# A helical minibinder against a Pseudomonas VOC family protein

The surface covered by the binder was a stretch of β-strands and the loops bordering them, on a VOC family protein from Pseudomonas. The starting design, 91 residues long, laid its second helix across the strands and its first helix beside a long loop. Every structure and every effect on binding described here was computed, not measured.

Target sequence: MHLDHANIVTPDLDRTVRFFTDVLGFTTGPRPDFRVPGYWLYSAGRPVIHLTQATLTLPAGKMSPRIDHIAVRVADLDEWTALLGRLKSHNIEYQLNARNDGNDTQLWVALAAGVTIEIIVANETL

Starting binder: GLTPRARKALEDLRDLLRAAIEQGPQSVTLGEFVKYFFAVKRAIRSAKPEHKEPLREVAEEYFSIFTSGEEDEVKKERLKALLREVKRLLS

Predicted complex (target, then binder):
């Protein structure tokens, strides 16, 4: 398994993207049309940082911006099968999403309030 | 009445649904979607028997709307209907 990406929700997209590009040396690159302003930031040819403009406003006391989630990619079927077994044996509640419009199956875990983990596997691996 | 956990999960979901209808379904991030989804799911486990099925239906419709490939206007109409059901359960 390896870290695939982190998603950051920011109220200041321009300042945030400039920090990653001009200070940290990431590059912008191809991003699916999510119809929300944002950037995918590439390092070593991979989009490892996903920036999204904070557009949702909720009642006072609910936090945004933040690190929205991190994603971990599973590379092979044996690793995926073992992970599902460990999630069950540790009583970790999870939700699968097999997307028709993507190349991946997603697994979501809410470990705590505001601690979201996405686990992804390529559909061709399954 | 609803348990305190179910009431809070539905109140939080109500606020999210109002915001998503007004600001667009695409404004809801993965982390936001997952947080509220699991809050309702966890509320089902401790809910009174008469509330388990209505809460499950809310969670299922919520999941279905946000994971669908439907156009935003179709999603908004489904969100409005879901919001009405959430309000009914809270009343």
């Amino acid at each position: 398994m390896h870290l695939d990406h982190a998603n950051i929700v920011t109220p200041d997209l321009d300042r945030t993207v400039r920090f990653f590009t001009d200070v940290l040396g990431f590059t912008t690159g191809p991003r699916p049309d999510f119809r929300v302003p944002g950037y995918w930031l590439y390092s070593a040819g991979r989009p490892v940082i996903h920036l999204t403009q904070a557009t949702l406003t909720l009642p006072a006391g609910k936090m945004s911006p933040r690190i929205d989630h991190i994603a971990v990619r599973v590379a092979d079927l044996d690793e995926w099968t073992a992970l599902l077994g460990r999630l069950k044996s540790h009583n970790i509640e999870y939700q699968l999403n097999a997307r028709n419009d993507g190349n991946d199956t997603q697994l979501w875990v809410a470990l705590a309030a505001g601690v979201t983990i996405e686990i992804i596997v390529a559909n061709e691996t399954l | 009445g609803l348990t305190p956990r179910a009431r809070k999960a539905l109140e939080d979901l109500r606020d999210l649904l109002r915001a998503a209808i007004e600001q667009g379904p695409q404004s809801v991030t993965l982390g936001e979607f997952v947080k509220y989804f699991f809050a309702v799911k966890r509320a089902i486990r401790s809910a009174k028997p008469e509330h388990k099925e209505p809460l499950r239906e809310v969670a299922e419709e919520y999941f279905s709307i946000f994971t669908s490939g439907e156009e935003d206007e179709v999603k908004k109409e489904r969100l409005k209907a879901l919001l009405r059901e959430v309000k009914r359960l809270l009343s």

Each trial made one swap in the binder and was compared with the parent sequence, meaning the best design up to that point.

## Target Leu56 and the strands under helix 2

The first trial, p.Ala19Met, changed a helix 1 alanine that rested against target Leu56. It scored level with the parent sequence and was not kept. The methionine found no lasting partner. Binder Thr67 reached target Asn97, but binder Asp12 and Asp15 lost their salt bridges to target Lys62.

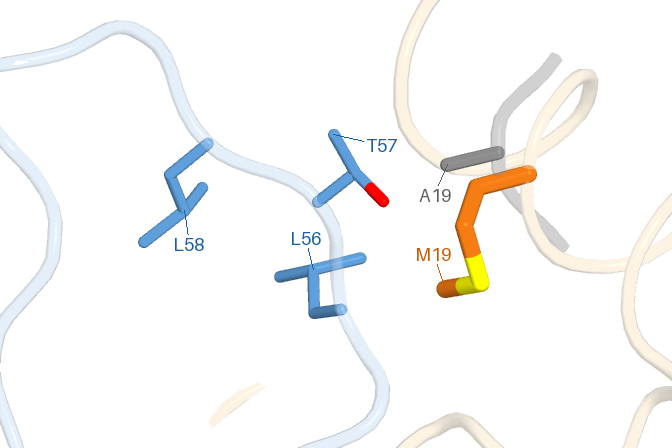
The p.Ala19Met swap beside target Leu56, Thr57 and Leu58, with the old side chain gray, the new one orange and target residues blue. Only one of the repeated predictions is pictured each time, with dashes for its possible hydrogen bonds; a bond that most other predictions lack is treated as absent in the text.

Binder Val34, in helix 2, sat against target Trp108 and Thr116. With p.Val34Phe, the design scored below the parent sequence. No reliable binding pose emerged, possibly because the ring was too large for the space.

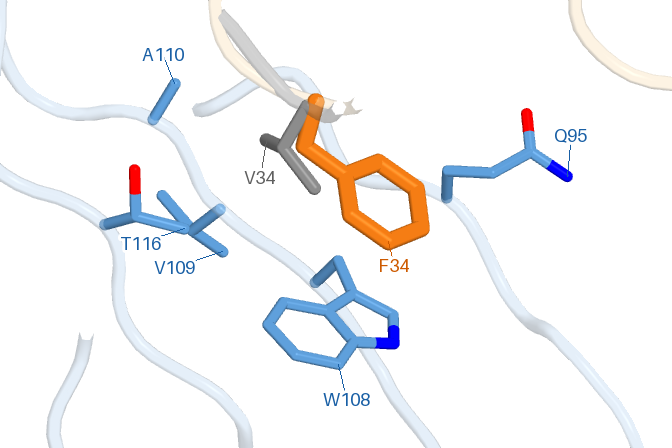
The p.Val34Phe swap near target Trp108, Ala110 and Thr116.

Next came p.Glu32Met, at a helix 2 glutamate that touched target Leu56. This scored above the parent sequence and was carried forward. Methionine kept Leu56 and added target Ser64 and Pro65. A flexible, uncharged chain probably suited this largely nonpolar spot better than a carboxylate, which is costly to shield from water.

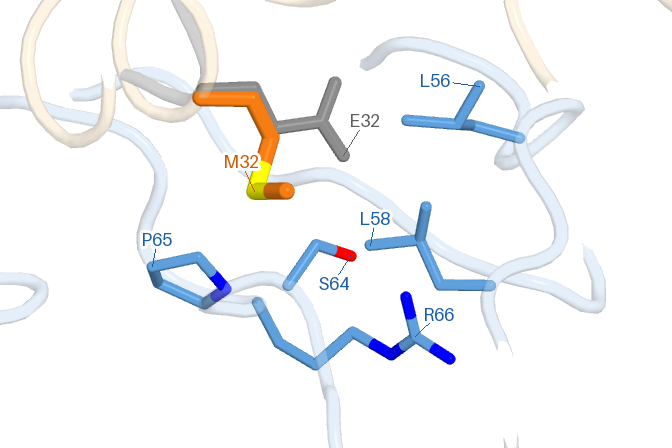
The p.Glu32Met swap with target Leu56, Leu58, Ser64 and Pro65.

The swap p.Phe38Tyr added a hydroxyl to a helix 2 ring nestled among target Glu93, Tyr94, Gln95, Trp108 and Ala110. It scored far below the parent sequence, and the complex could not be placed with confidence. The hydroxyl may have lacked either room or a hydrogen-bond partner.

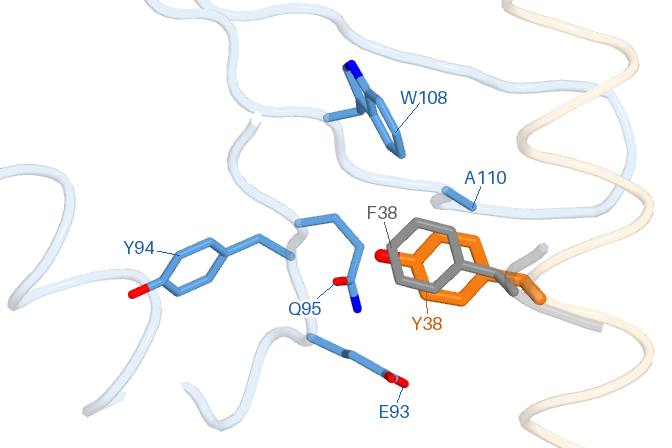
The p.Phe38Tyr swap among target Glu93, Tyr94, Gln95, Trp108 and Ala110.

## Helix 1 and the neighboring Trp108 patch

Binder Ala19 now only grazed target Leu56, Thr57 and Leu58. The p.Ala19Ser variant scored far below the parent sequence and had no dependable pose. A polar group beside the leucines may have been unwelcome, though such faint contacts hardly explain so large a drop.

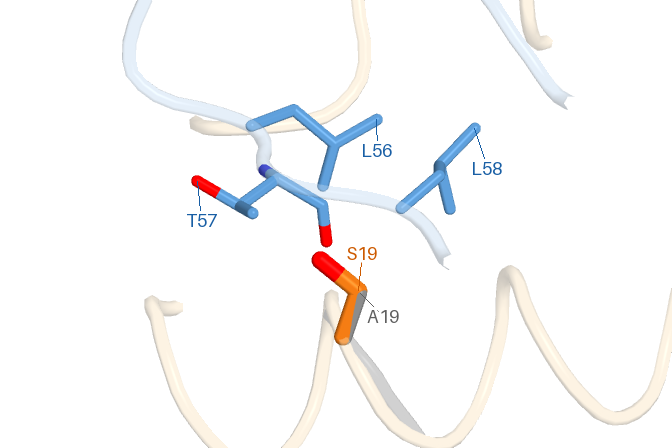
The p.Ala19Ser variant laid onto the earlier design's pose, near target Leu56, Thr57 and Leu58.

Back in helix 2, p.Val34Ala trimmed the side chain that met target Trp108 and Thr116. It came in below the parent sequence, with its placement uncertain. Since both a larger and a smaller residue lost ground, valine's size seemed to match the site.

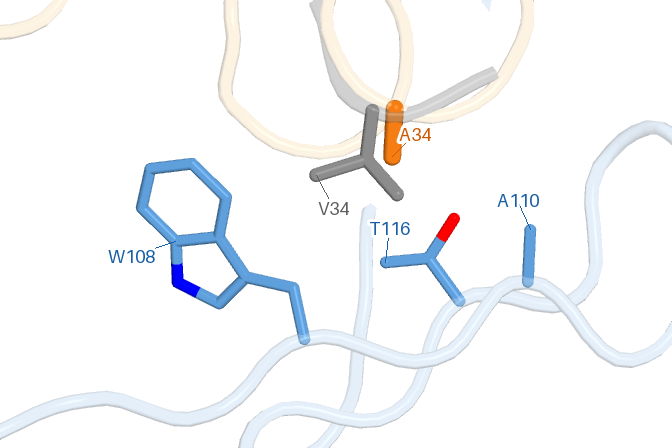
The p.Val34Ala swap with target Trp108, Ala110 and Thr116.

Binder Asp12 formed a salt bridge from helix 1 to target Lys62. Replacing it through p.Asp12Ala left the design far below the parent sequence, without a trustworthy pose. The charge pair may have helped anchor the helix, although p.Ala19Met had lost that bridge without a penalty, so the explanation is incomplete.

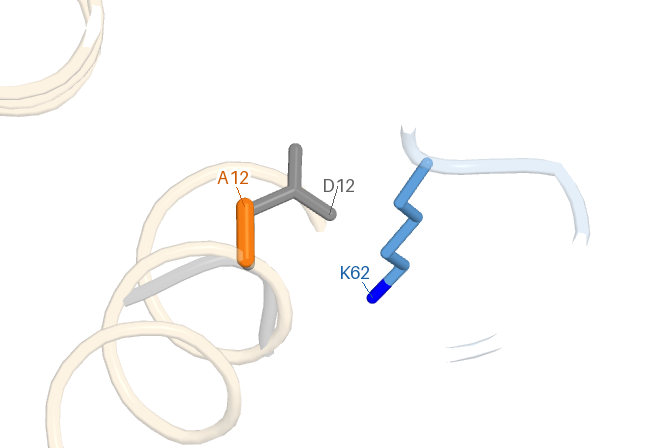
The p.Asp12Ala variant laid onto the earlier design's pose, beside target Lys62.

In p.Leu16Ile, the original helix 1 leucine just brushed target Leu56 and Leu58. The variant scored about even with the parent sequence and was set aside. Isoleucine settled against Leu58 while binder Ser27 let go of target Thr55, perhaps an even trade.

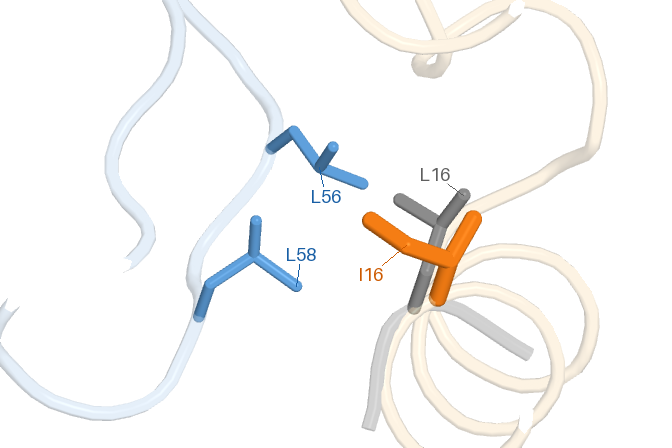
The p.Leu16Ile swap near target Leu56 and Leu58.

## Around target Gln95

From helix 3, binder Phe63 contacted target Gln95, Asn97 and Trp108. The p.Phe63Thr swap scored below the parent sequence. Threonine only skimmed Trp108, and binder Phe38 lost Gln95 while gaining target Val109. A short, polar side chain probably covered too little of this surface.

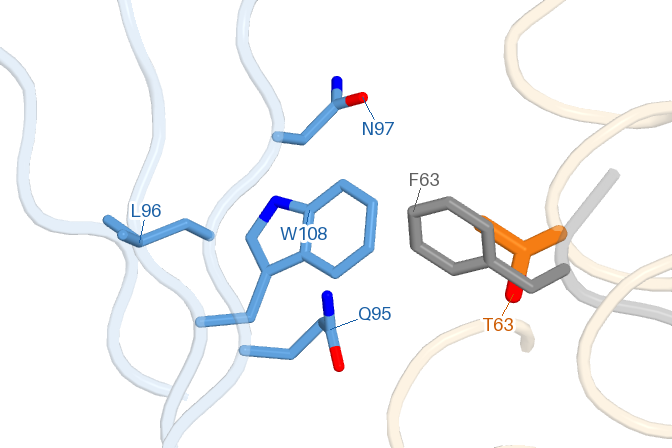
The p.Phe63Thr swap facing target Gln95, Asn97 and Trp108.

Another trial, p.Phe38Asp, put an acid in place of the ring that spanned target Glu93 to Gln95, Trp108 and Ala110. The score fell below that of the parent sequence. Aspartate retained only Ala110, and binder Arg42 lost its salt bridge to Glu93 and its hydrogen bond to the Ala110 backbone. Together with the tyrosine result, this suggested a site that preferred a wholly nonpolar side chain.

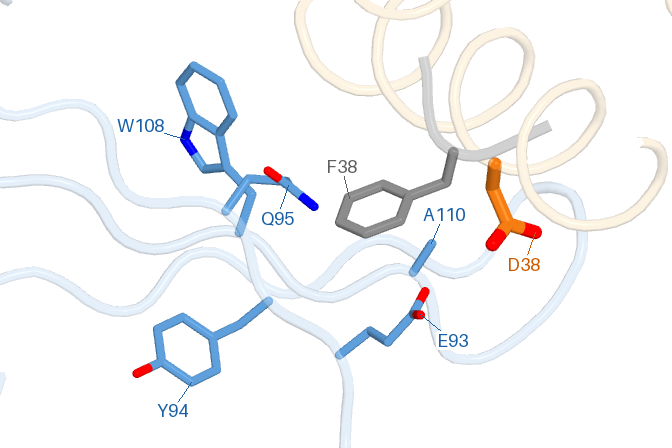
The p.Phe38Asp swap among target Glu93, Tyr94, Gln95, Trp108 and Ala110.

The swap p.Phe63Leu exchanged the ring lying against target Gln95, Asn97 and Trp108 for an aliphatic chain. Scoring above the parent sequence, it took over that role. Leucine touched only Gln95. Binder Val34 gained target Ala110, while binder Phe38 lost Trp108 and Arg42 lost its bridge to target Glu93. These contacts do not readily explain the gain, but leucine may have fitted more easily than phenylalanine while supplying nonpolar bulk that threonine lacked.

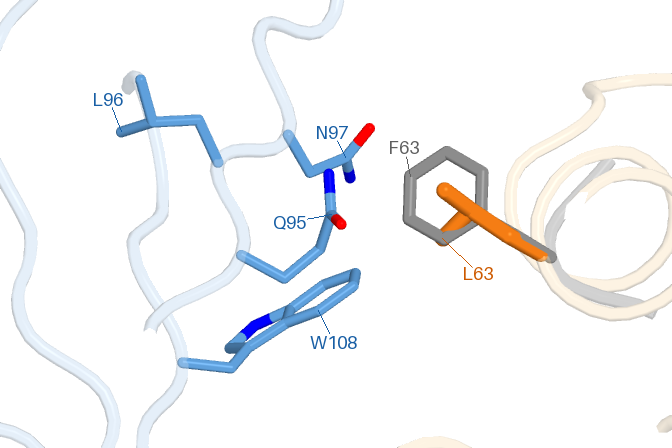
The p.Phe63Leu swap facing target Gln95, Asn97 and Trp108.

## The target loops around the start of helix 2

Binder Lys35 made only glancing contact with target Met63, Ala113 and Gly114. With p.Lys35Leu, the design scored far above the parent sequence, and the swap was retained. Leucine lodged against target Met63, Pro65 and Ala113. Nearby, binder Met32 traded Pro65 for target Leu58, binder Tyr36 hydrogen-bonded to the Met63 backbone, and binder Phe66 reached target Trp108. Filling a hydrophobic niche between the loops probably seated the whole helix better.

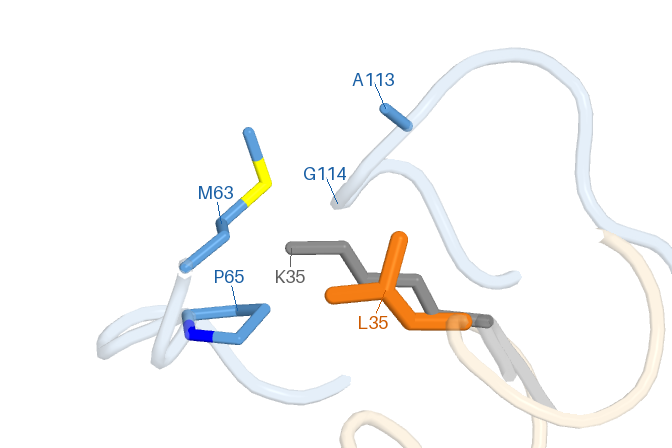
The p.Lys35Leu swap with target Met63, Pro65, Ala113 and Gly114.

That leucine, held by target Met63, Pro65 and Ala113, was then changed by p.Leu35Asp. The result scored far below the parent sequence. Aspartate kept Ala113 and hydrogen-bonded to the backbone of target Gly114, but lost Met63 and Pro65, and the hydrogen bond from binder Tyr36 disappeared. With lysine and aspartate both well behind leucine, the niche appeared to disfavor charge of either sign.

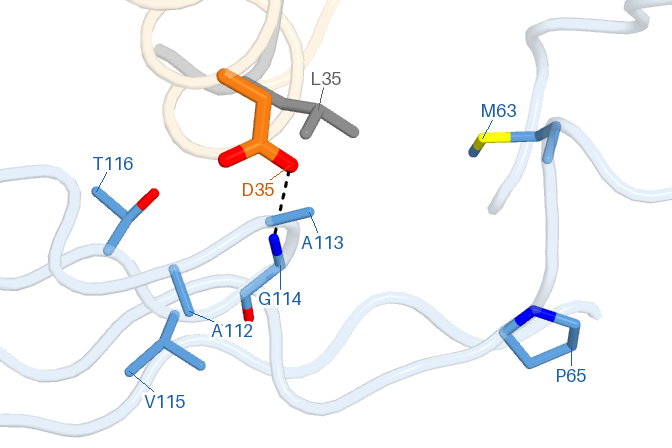
The p.Leu35Asp swap near target Met63, Pro65, Ala113 and Gly114.

In the loop before helix 2, p.Ser27Thr altered a serine lying against target Thr55 and Leu56. It scored on a par with the parent sequence and was not adopted. Threonine kept only Leu56, and binder Gln26 and Met32 slipped off target Val36 and Leu56, respectively. Those contacts were apparently dispensable.

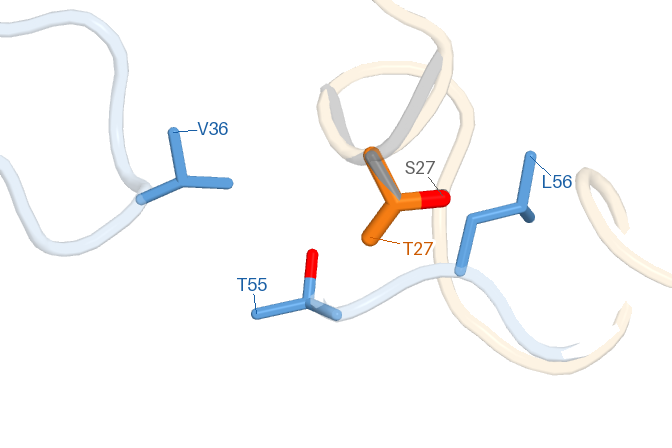
The p.Ser27Thr swap beside target Val36, Thr55 and Leu56.

Binder Gly31 hydrogen-bonded through its backbone to target Asp68. The p.Gly31Arg variant landed far below the parent sequence. The bond survived and arginine touched target Pro65, Asp68, Gly114 and Thr116, yet binder Met32 lost target Leu58 and Ser64, and binder Leu35 lost target Met63. The long side chain probably wedged its neighbors away from the loop.

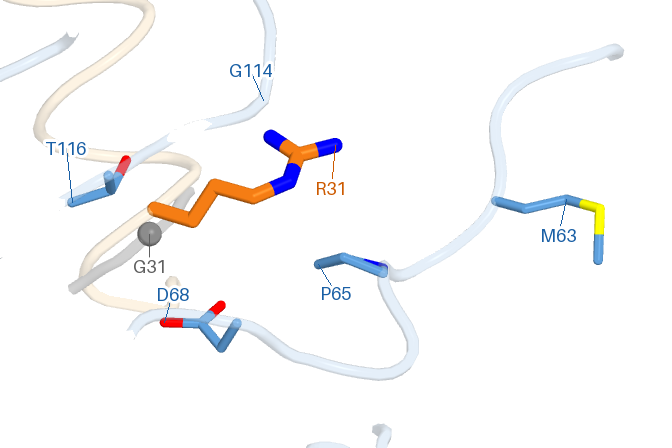
The p.Gly31Arg swap among target Met63, Pro65, Asp68, Gly114 and Thr116.

## The rim of the interface

The charge reversal p.Glu11Lys involved a helix 1 residue only marginally in touch with target Lys62. Its score was much the same as that of the parent sequence, which stayed in place. The lysine was equally peripheral, so its charge probably mattered little.

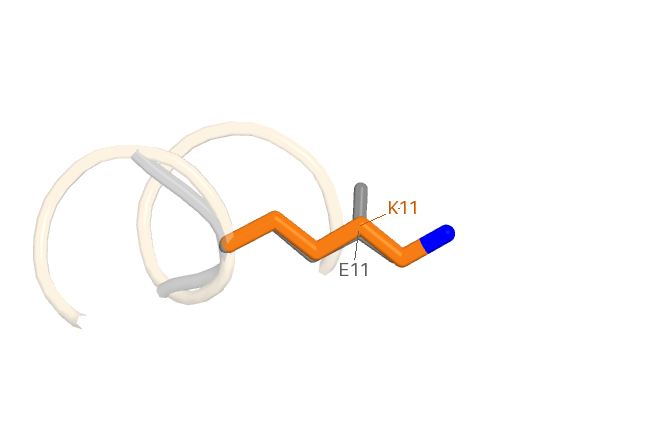
The p.Glu11Lys swap, with no target residue close enough to be drawn.

Binder Arg45, in helix 2, had a salt bridge to target Glu93. The p.Arg45Gln variant tied roughly with the parent sequence and was not kept. Glutamine made no persistent target contact, suggesting that the bridge contributed little, as is common where water competes for charges.

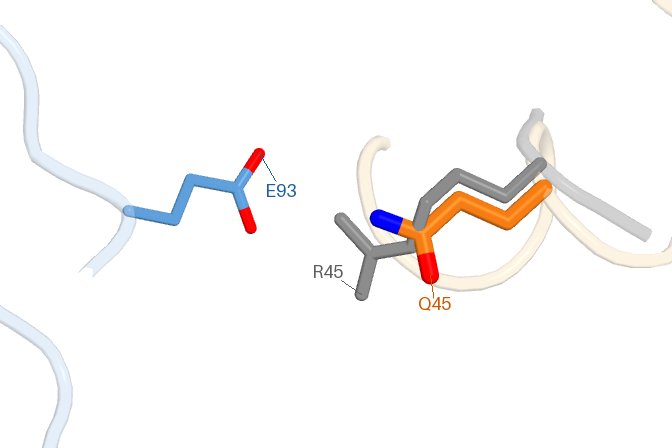
The p.Arg45Gln swap near target Glu93.

Binder Ala19, again resting on target Leu56, lost its methyl group in p.Ala19Gly. This scored neither clearly above nor below the parent sequence and was dropped. Glycine stayed loosely near target Leu56 and Thr57, and binder Gln23 lost Leu56. With glycine and methionine both tolerated, size seemed an unlikely cause of serine's poor result.

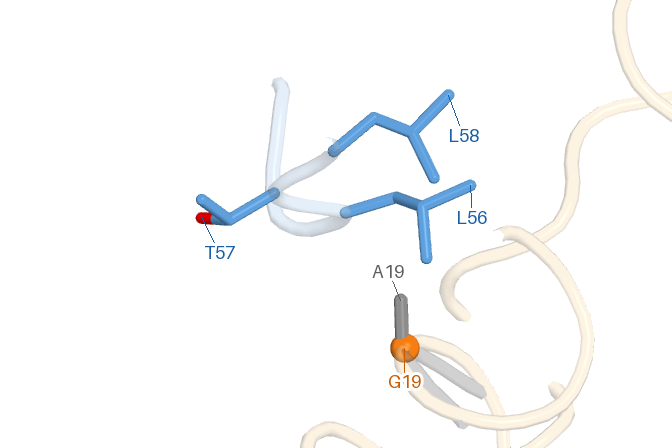
The p.Ala19Gly swap near target Leu56, Thr57 and Leu58.

## What the target wants from a binder

The best design combined p.Glu32Met, p.Phe63Leu and p.Lys35Leu. It scored far above the starting design, with a confidently predicted interface.

Final binder: GLTPRARKALEDLRDLLRAAIEQGPQSVTLGMFVLYFFAVKRAIRSAKPEHKEPLREVAEEYLSIFTSGEEDEVKKERLKALLREVKRLLS

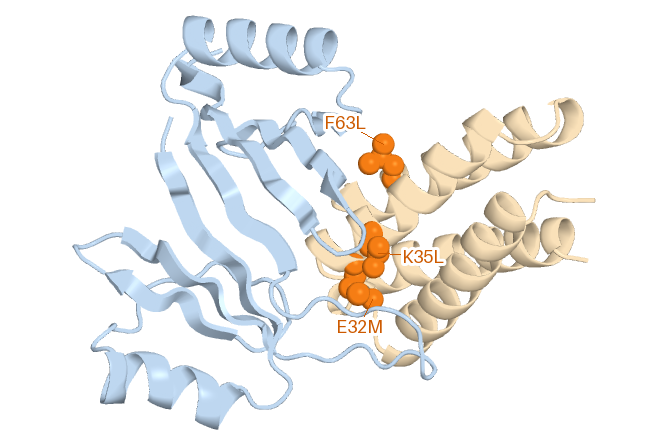
The whole final complex, with the target pale blue, the binder pale orange and side chains that differ from the start as orange spheres.

The predictions favored a nonpolar face on binder helix 2, sized position by position. That meant methionine at 32 against target Leu56 and Leu58, leucine at 35 between target Met63, Pro65 and Ala113, valine at 34 over target Trp108, and phenylalanine at 38 beside target Gln95 and Ala110. At binder position 63, leucine was preferred to phenylalanine or threonine.

They also favored keeping binder Gly31 close to target Asp68, and binder Asp12 opposite target Lys62. Binder positions 11, 16, 27 and 45 tolerated the swaps tried. The changes to avoid, by these predictions, were charge at binder position 35, polar groups at 38, a much larger or smaller residue at 34, arginine at 31, serine at 19 and loss of the acid at 12.